Binder design against a Ferrithrix thermotolerans transcriptional regulator

The target is the C-terminal region of a transcriptional regulatory protein from Ferrithrix thermotolerans DSM 19514.

Target sequence: MNAAVATMTSAGNGPHRVDTEVLRAQDTELDLGARLLCVGARCMPLPAKEFELLFVLLAHAGQVVHREQLLAAGWTNPREVGKALEVYIPRLREKIETDPHHPTHIRTVCGIGYIFDREALGWAS

Starting minibinder: QEIRISYKEFLIAVFDFMFPLFMRIEAAKEEAKKKGKKTKKLDELAEDMFRRKARLLQEARDFKSSEELRAALEAFIADQEKAFDLILQ

Predicted structure:
Amino acid sequence: MNAAVATMTSAGNGPHRVDTEVLRAQDTELDLGARLLCVGARCMPLPAKEFELLFVLLAHAGQVVHREQLLAAGWTNPREVGKALEVYIPRLREKIETDPHHPTHIRTVCGIGYIFDREALGWAS
Amino acid sequence: QEIRISYKEFLIAVFDFMFPLFMRIEAAKEEAKKKGKKTKKLDELAEDMFRRKARLLQEARDFKSSEELRAALEAFIADQEKAFDLILQ
């Protein structure tokens, strides 16, 4: 916790730095202040739960994020832990993937969790 | 020492803090279930923690400075840890 704050010391480009940062992987960009998702030229706002889940996935791009971490990040009521990811991950895929049934961005890692790939690995080439 | 925190770093710190705390509550709930005890207090603690996270994230959209972000983050962490300790003592 405290180490993460200390190691993220380079910040800010001029005034109003609170809402100007983005996370990027592949053709996907998430504007953190505006909660705006852009995939290539298409941009759309995200509801809170989708924003929080995508934020965690993009913040850990290239690394598998365990189901429990995604559930802890995206819920205002942990009693809804059950099948919530089975609702929200498909919604993100519909917005990000060219074909949600053959994802090249948000992949399921069976039995573990999900990963936002930093590159379109293997299957899209 | 003046250490700047960006909005991105603020969000990362909030989510990184919440995960282990959520896991500790889930573990406490499993212990209670093994003993045939109710988990109502633990459920209420979890709900309060996530409600406070949601409130913090909403308020932080209006913050103008790194100092406000850092102060809010530190207060949030301290409040959550106090609430957690009070329930699980």

All structures and effects on binding described here are computer predictions, not laboratory measurements.

The first mutant, D16E/R61I, gives a large predicted loss against the starting design, which remains the parent. Binder D16 only grazes target H60, while R61 lies against target R35 despite their shared positive charge. Removing that repulsion might seem helpful, but the mutant cannot be placed reliably on the target, so its contacts offer no explanation.

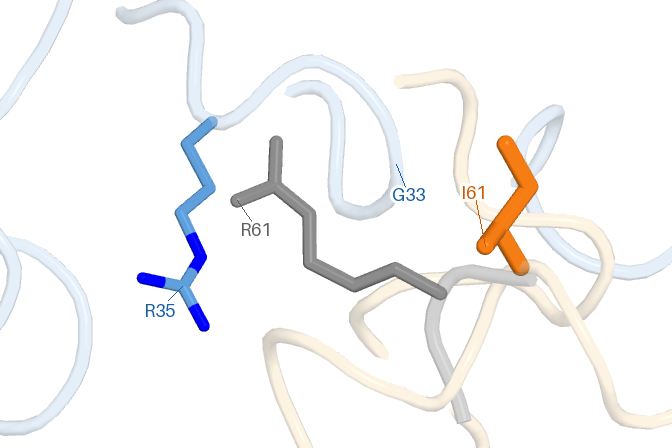
R61I is overlaid on the parent's pose near target G33 and R35, with the old side chain gray, the new one orange and target residues blue. Only one of the repeated predictions is pictured each time, with dashes for its possible hydrogen bonds; the text follows the consensus of the predictions, so the two can differ.

F22Y/F50I/A54D is predicted to strengthen binding greatly and becomes the parent. On the binder's first helix, Y22 keeps target A72 and exchanges P78 for L71 and W75. On the second, the smaller I50 gives up target A72 but holds W75, T76 and P78. Binder M18 and I25 also reach target W75, and K29 hydrogen bonds to the backbone of target P78. Enclosing the large tryptophan ring plausibly outweighs placing D54 near the like charge of target E52, though no swap can take the credit alone.

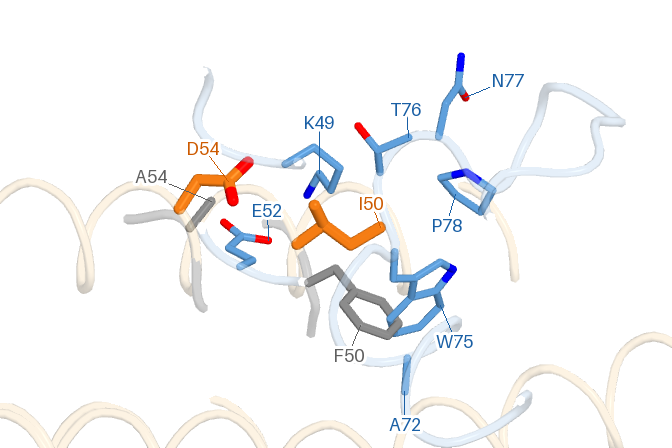
F50I and A54D are shown with target K49, E52, A72, W75, T76 and P78.

With K8Y/I12F/D62I comes a large predicted loss, and no dependable pose. In the parent, K8 makes a backbone hydrogen bond to target E21 and lies across L23, L32 and F55. Binder I12 also rests on target F55, while D62 has no lasting contact. Two added rings may overcrowd the surface around that phenylalanine.

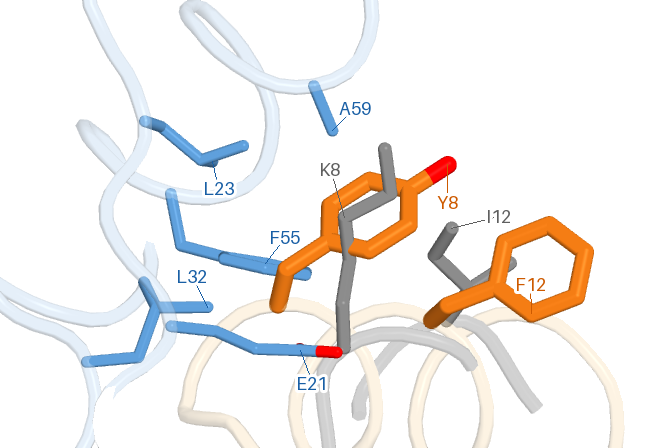
K8Y and I12F are overlaid on the parent's pose beside target E21, L23, L32 and F55.

K40E/D54K/F63W is predicted to weaken binding sharply. Lysine at 54 could in principle pair with target E52, but none of the new side chains settles on the target. Light touches from binder K40 to target R79 and from F63 to target V18 disappear. The binder shifts, and its E47 loses both target P78 and a salt bridge to R79, which may account for part of the cost.

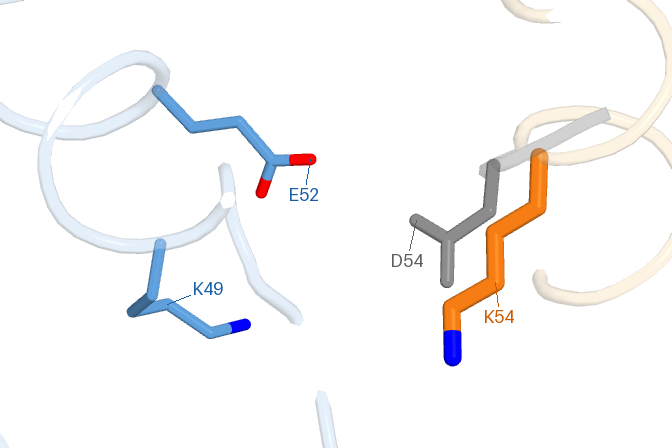
D54K is shown near target K49 and E52.

For S6Y/M23N/L57Y, the result is a large predicted loss with no clear binding position. The parent's S6, in a loop, skims target D19 and E21, while M23 and L57 rest against target E68 and E52. Flexible, nonpolar side chains can cover the carbon stems of such glutamates, which a short amide or a rigid ring may do less well.

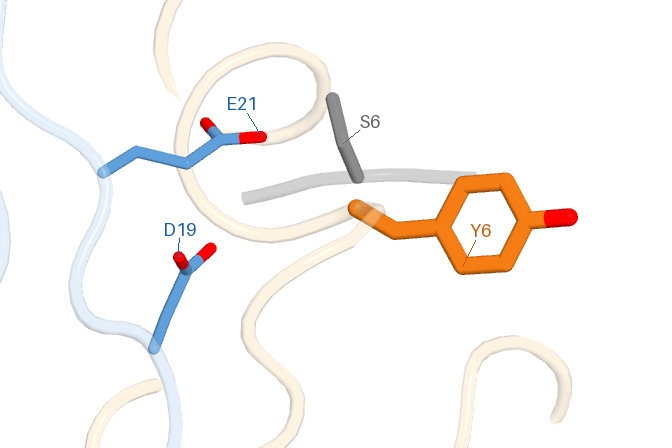
S6Y is overlaid on the parent's pose next to target D19 and E21.

L11V/I50Q is predicted to weaken binding greatly, again leaving the pose uncertain. Binder L11 sits on target L32 and F55, and I50 on target W75, T76 and P78. Valine shortens the reach to one nonpolar patch and glutamine brings a polar group to the other, so both ends of the interface may suffer.

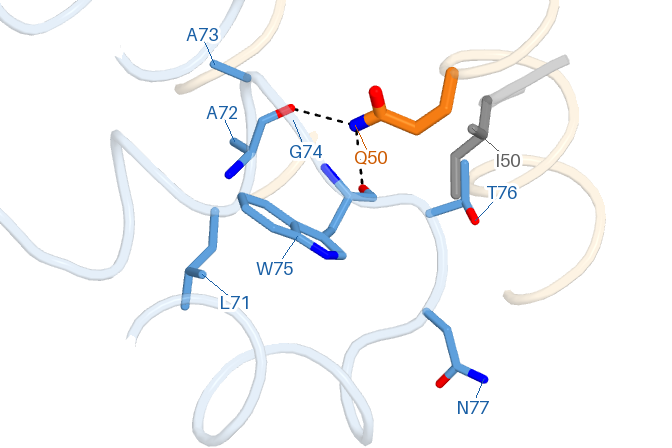
I50Q is shown beside the target stretch from L71 to N77, including W75.

Y7A/I50W brings a predicted loss. Alanine gives up the tyrosine's contact and backbone hydrogen bond with target D19, and only brushes L32. W50 hydrogen bonds to the backbone of target A72 and lies against G74, W75, P78 and V81. However, the pose moves, and although binder L57 gains a backbone hydrogen bond to target R35, binder M18, Y22 and I25 all leave target W75. The big ring may win its own contacts at its neighbors' expense.

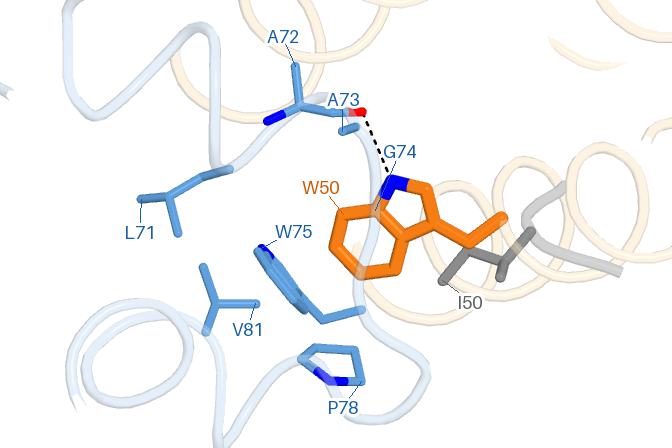
I50W is shown among target A72, G74, W75, P78 and V81.

F19L/S65T is predicted to strengthen binding and is carried forward as the parent. L19, on the first helix, keeps target E68 and A72 while releasing Q69. In the loop before the third helix, T65 lightly meets target P15 through V18, where serine had no lasting contact. Binder L69 now reaches target V18, though L11 leaves target L32. A smaller residue at 19 may let the helix seat better, or the benefit may come from the loop.

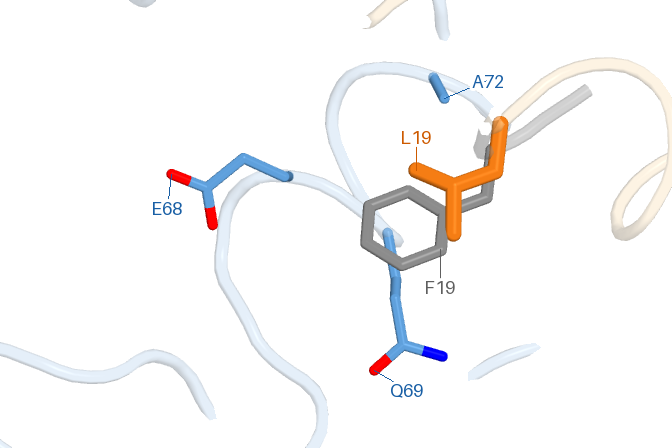
F19L is shown against target E68, Q69 and A72.

A large predicted loss follows from Y22W/R61W. W22 keeps target L71 and A72 but trades W75 for E68. W61 leaves target R35 for G33 and a backbone hydrogen bond to R17. The binder shifts, breaking the contacts of its K8, M23 and K29 with target F55, E68 and P78, respectively. Relieving the arginine repulsion apparently does not make up for such widespread disruption.

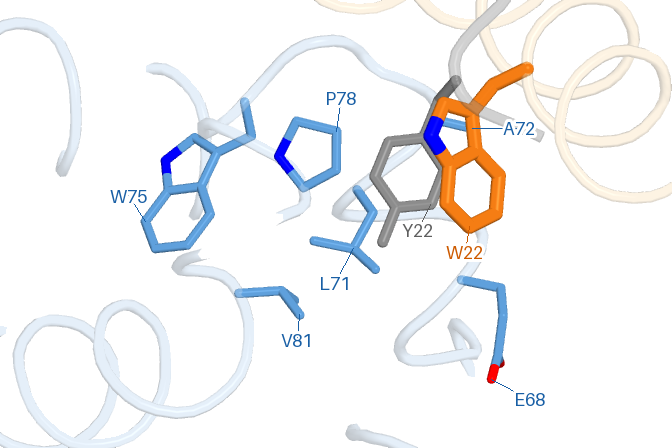
Y22W is shown with target E68, L71, A72, W75 and P78.

Y7K/I12L/L19P is predicted to weaken binding. K7 keeps target V18 and L32 and adds a backbone hydrogen bond to E21, and L12 still covers target F55. P19 moves from target E68 toward A73 while keeping A72. Despite some new contacts elsewhere, binder M18 and Y22 lose target W75, and M23 loses target E68. Proline tends to distort helices, and these losses cluster around it, making it the likeliest cause.

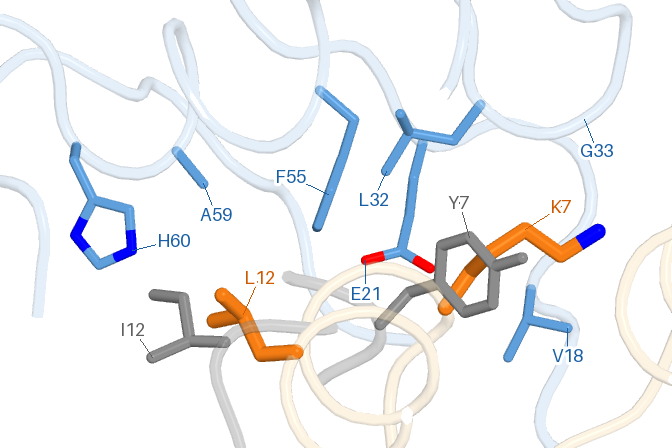
Y7K and I12L are shown with target V18, E21, L32 and F55.

K53H/L57M produces a large predicted loss. The parent's K53, although near target K49, forms a salt bridge with target E52 and hydrogen bonds to the backbone of A73. The shorter, mostly neutral histidine still hydrogen bonds to target E52 but makes neither of the lysine's links. M57 extends from target E52 to F51 and R35, with a backbone hydrogen bond to the latter, while binder D43 leaves target R79. The added packing seems a poor substitute for the lysine's reach and charge.

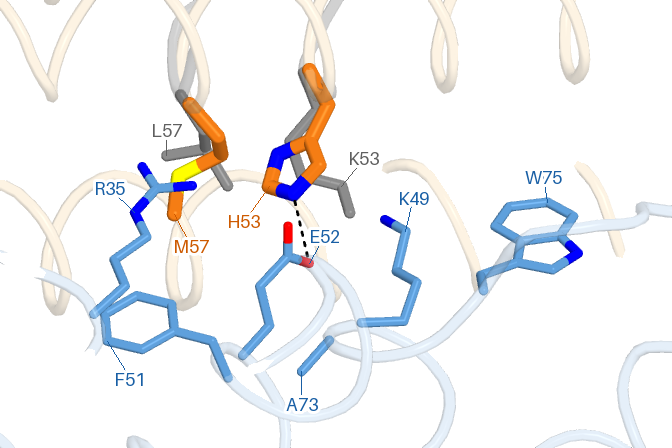
K53H and L57M are shown with target R35, K49, F51, E52 and A73.

M18V/D43Y/S66I is predicted to weaken binding substantially, and no trustworthy pose emerges. In the parent, M18 touches target W75, D43 lies against target R79, and S66 shares a backbone hydrogen bond with target H16. Valine may fall short of the tryptophan, and tyrosine removes a negative charge beside the arginine, but the individual effects are unknown.

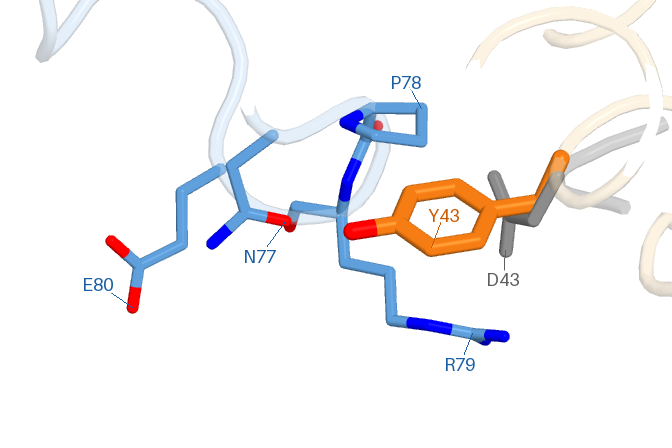
D43Y is overlaid on the parent's pose near target P78, R79 and E80.

The outcome for M18E/L19W/L21A is a large predicted loss. Neither E18 nor A21 holds the target, whereas M18 rested on target W75 and L21 skimmed it. W19 keeps target E68 but exchanges A72 for Q69. Binder K8, L11 and Y22 also lose target F55, F51 and L71, respectively. A charge beside the tryptophan and extra bulk at 19 could both unseat the first helix.

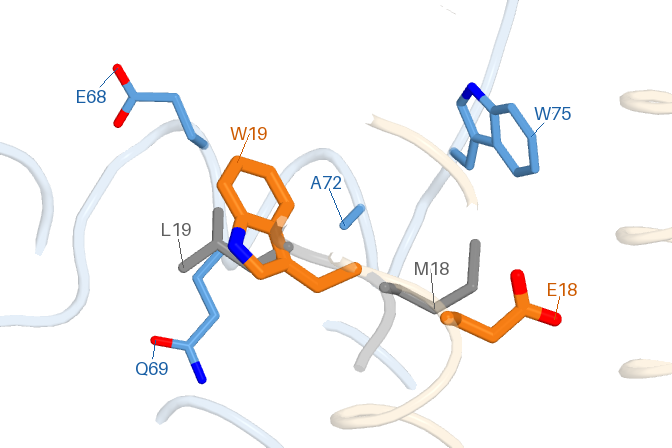
L19W and M18E are shown with target E68, Q69, A72 and W75.

M23N/K53N is predicted to weaken binding greatly, and its placement is unresolved. Asparagine is probably too short to reproduce either M23's packing on target E68 or K53's links to target E52 and A73, and it is a poor helix former. Both positions have now featured in two predicted losses, though never alone.

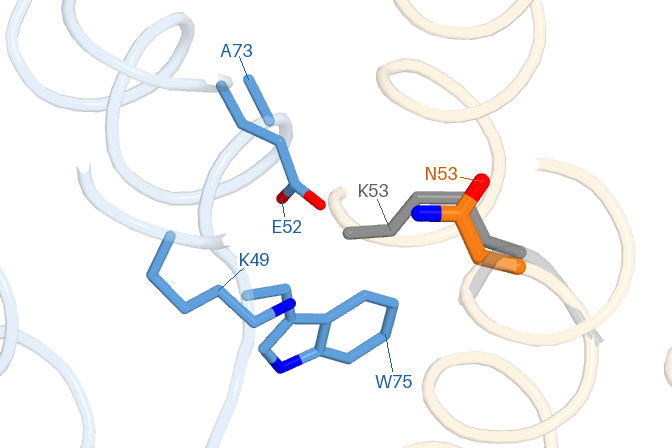
K53N is overlaid on the parent's pose near target K49, E52 and A73.

R4K/Y22F/D54F leads to a large predicted loss, without a credible pose. Binder R4 only brushes target H16. Y22, which lies on target L71, A72 and W75, loses just its hydroxyl, while D54 gives up the charge that in this parent pairs with target K49. That salt bridge may matter, but the starting design finds a pose with F22 and without D54, so the contacts do not fully explain the result.

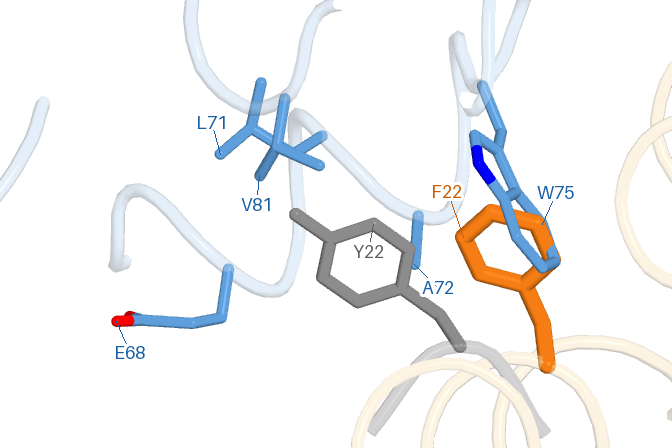
Y22F is overlaid on the parent's pose beside target L71, A72 and W75.

F15L/I50Y/D62K is predicted to weaken binding by a wide margin. Binder F15 spans target E52, F55, V56 and A73, whereas leucine reaches only F55 and A73. Y50 keeps target W75 and T76 but loses P78, and position 62 stays clear of the target. Binder L11 regains target L32, but M18, Y22 and M23 slip off target W75, L71 and E68, respectively. Underfilling the site at 15 and crowding the one at 50 are both plausible causes.

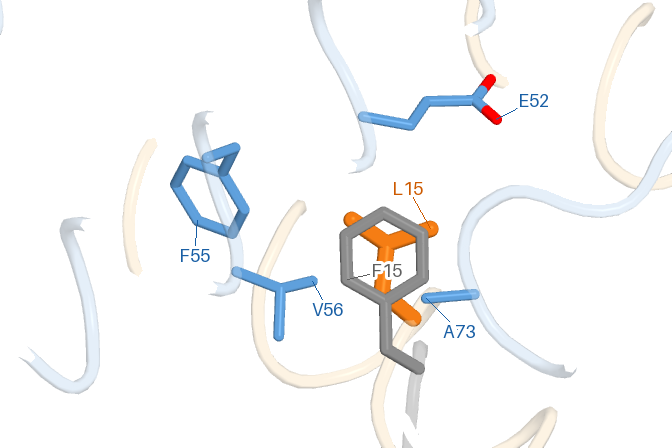
F15L is shown with target E52, F55, V56 and A73.

K8N/F15Y/D43R yields a large predicted loss and no reliable pose. Asparagine lacks the long stem that K8 lays on target L23 and F55. Y15 adds a hydroxyl to a largely nonpolar site, and R43 puts a positive charge where aspartate met target R79. Any of these could be responsible.

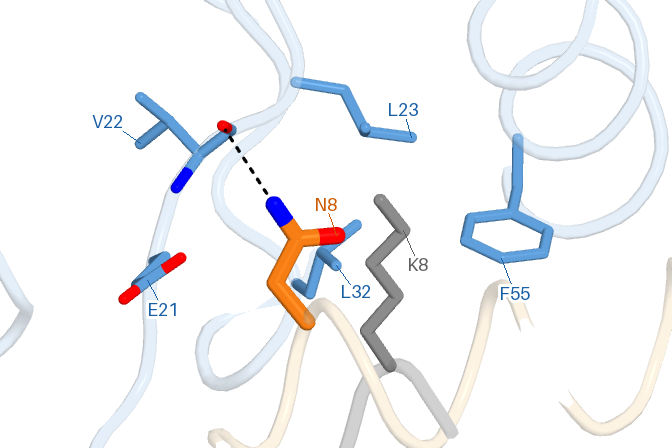
K8N is shown near target E21, L23, L32 and F55.

Y7K/K8V is predicted to weaken binding severely, with the pose left in doubt. The parent's Y7 covers target V18 and L32, and lysine kept those contacts in an earlier mutant. Suspicion therefore falls more on V8, whose short, branched side chain may not reach target L23 and F55.

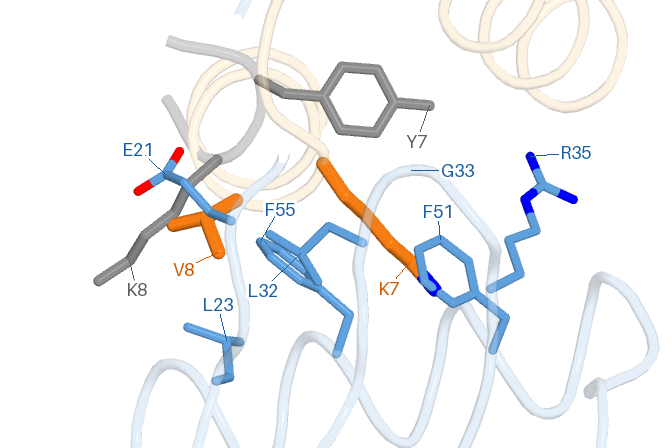
K8V and Y7K are overlaid on the parent's pose near target E21, L23, L32 and F55.

K8H/L19I/T65R results in a large predicted loss. H8 keeps the backbone hydrogen bond to target E21 and the contact with L23, but trades F55 for L32 and packing on E21. I19 keeps target A72 and exchanges E68 for Q69, while R65 loses the light touch on target P15 through V18. The pose shifts, taking binder M18 and Y22 off target W75, and Y22 off L71. Once more, a predicted loss accompanies less cover on the tryptophan.

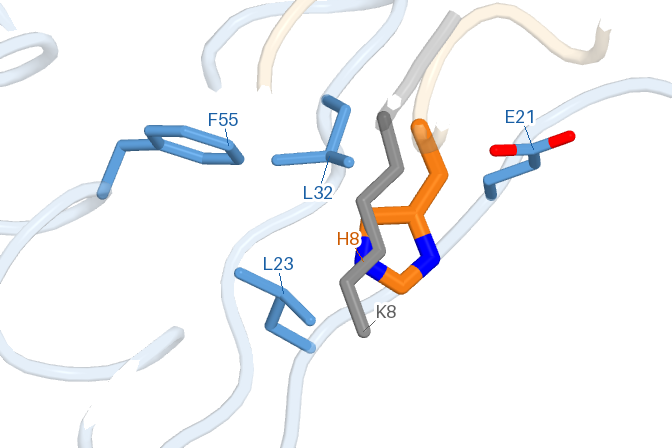
K8H is shown with target E21, L23, L32 and F55.

The best design overall carries F19L/F22Y/F50I/A54D/S65T. It has a confidently modelled interface and a large predicted gain over the start.

Final sequence: QEIRISYKEFLIAVFDFMLPLYMRIEAAKEEAKKKGKKTKKLDELAEDMIRRKDRLLQEARDFKTSEELRAALEAFIADQEKAFDLILQ

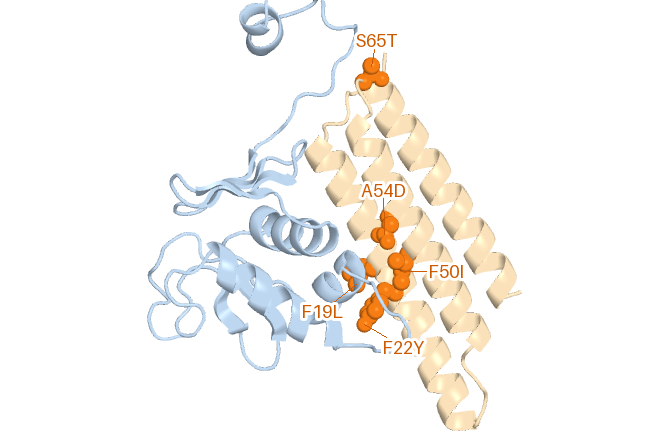
The final complex is shown with the target pale blue, the binder pale orange and the side chains that differ from the start as orange spheres.

The predictions favor a binder that covers two nonpolar patches, although every mutant combines swaps, so preferences at single positions are inferences. Around target F55, they favor the long stem of lysine at binder position 8, aliphatic residues at 11 and 12, and phenylalanine at 15, with Y7 covering target V18 and L32 nearby. Around target A72, W75 and P78, they favor methionine at 18, leucine at 19, tyrosine at 22, and isoleucine at 25 and 50, with M23 resting on target E68.

Beside these patches, the favored charges are lysine at binder position 53 for target E52 and the A73 backbone, aspartate at 54 for target K49, and acids at 43 and 47 for target R79. The loop carrying binder T65 runs along target P15 through V18, with backbone hydrogen bonds from K64 and S66.

The predictions argue against rings at binder position 50, bulk or proline at 19, shorter or ring-bearing replacements for K8, and small polar residues in place of nonpolar contacts. Neither mutant that removes the like charge facing target R35 improves on its parent. Above all, they favor keeping both main helices closed around target W75, since new contacts elsewhere repeatedly fail to compensate when that packing loosens.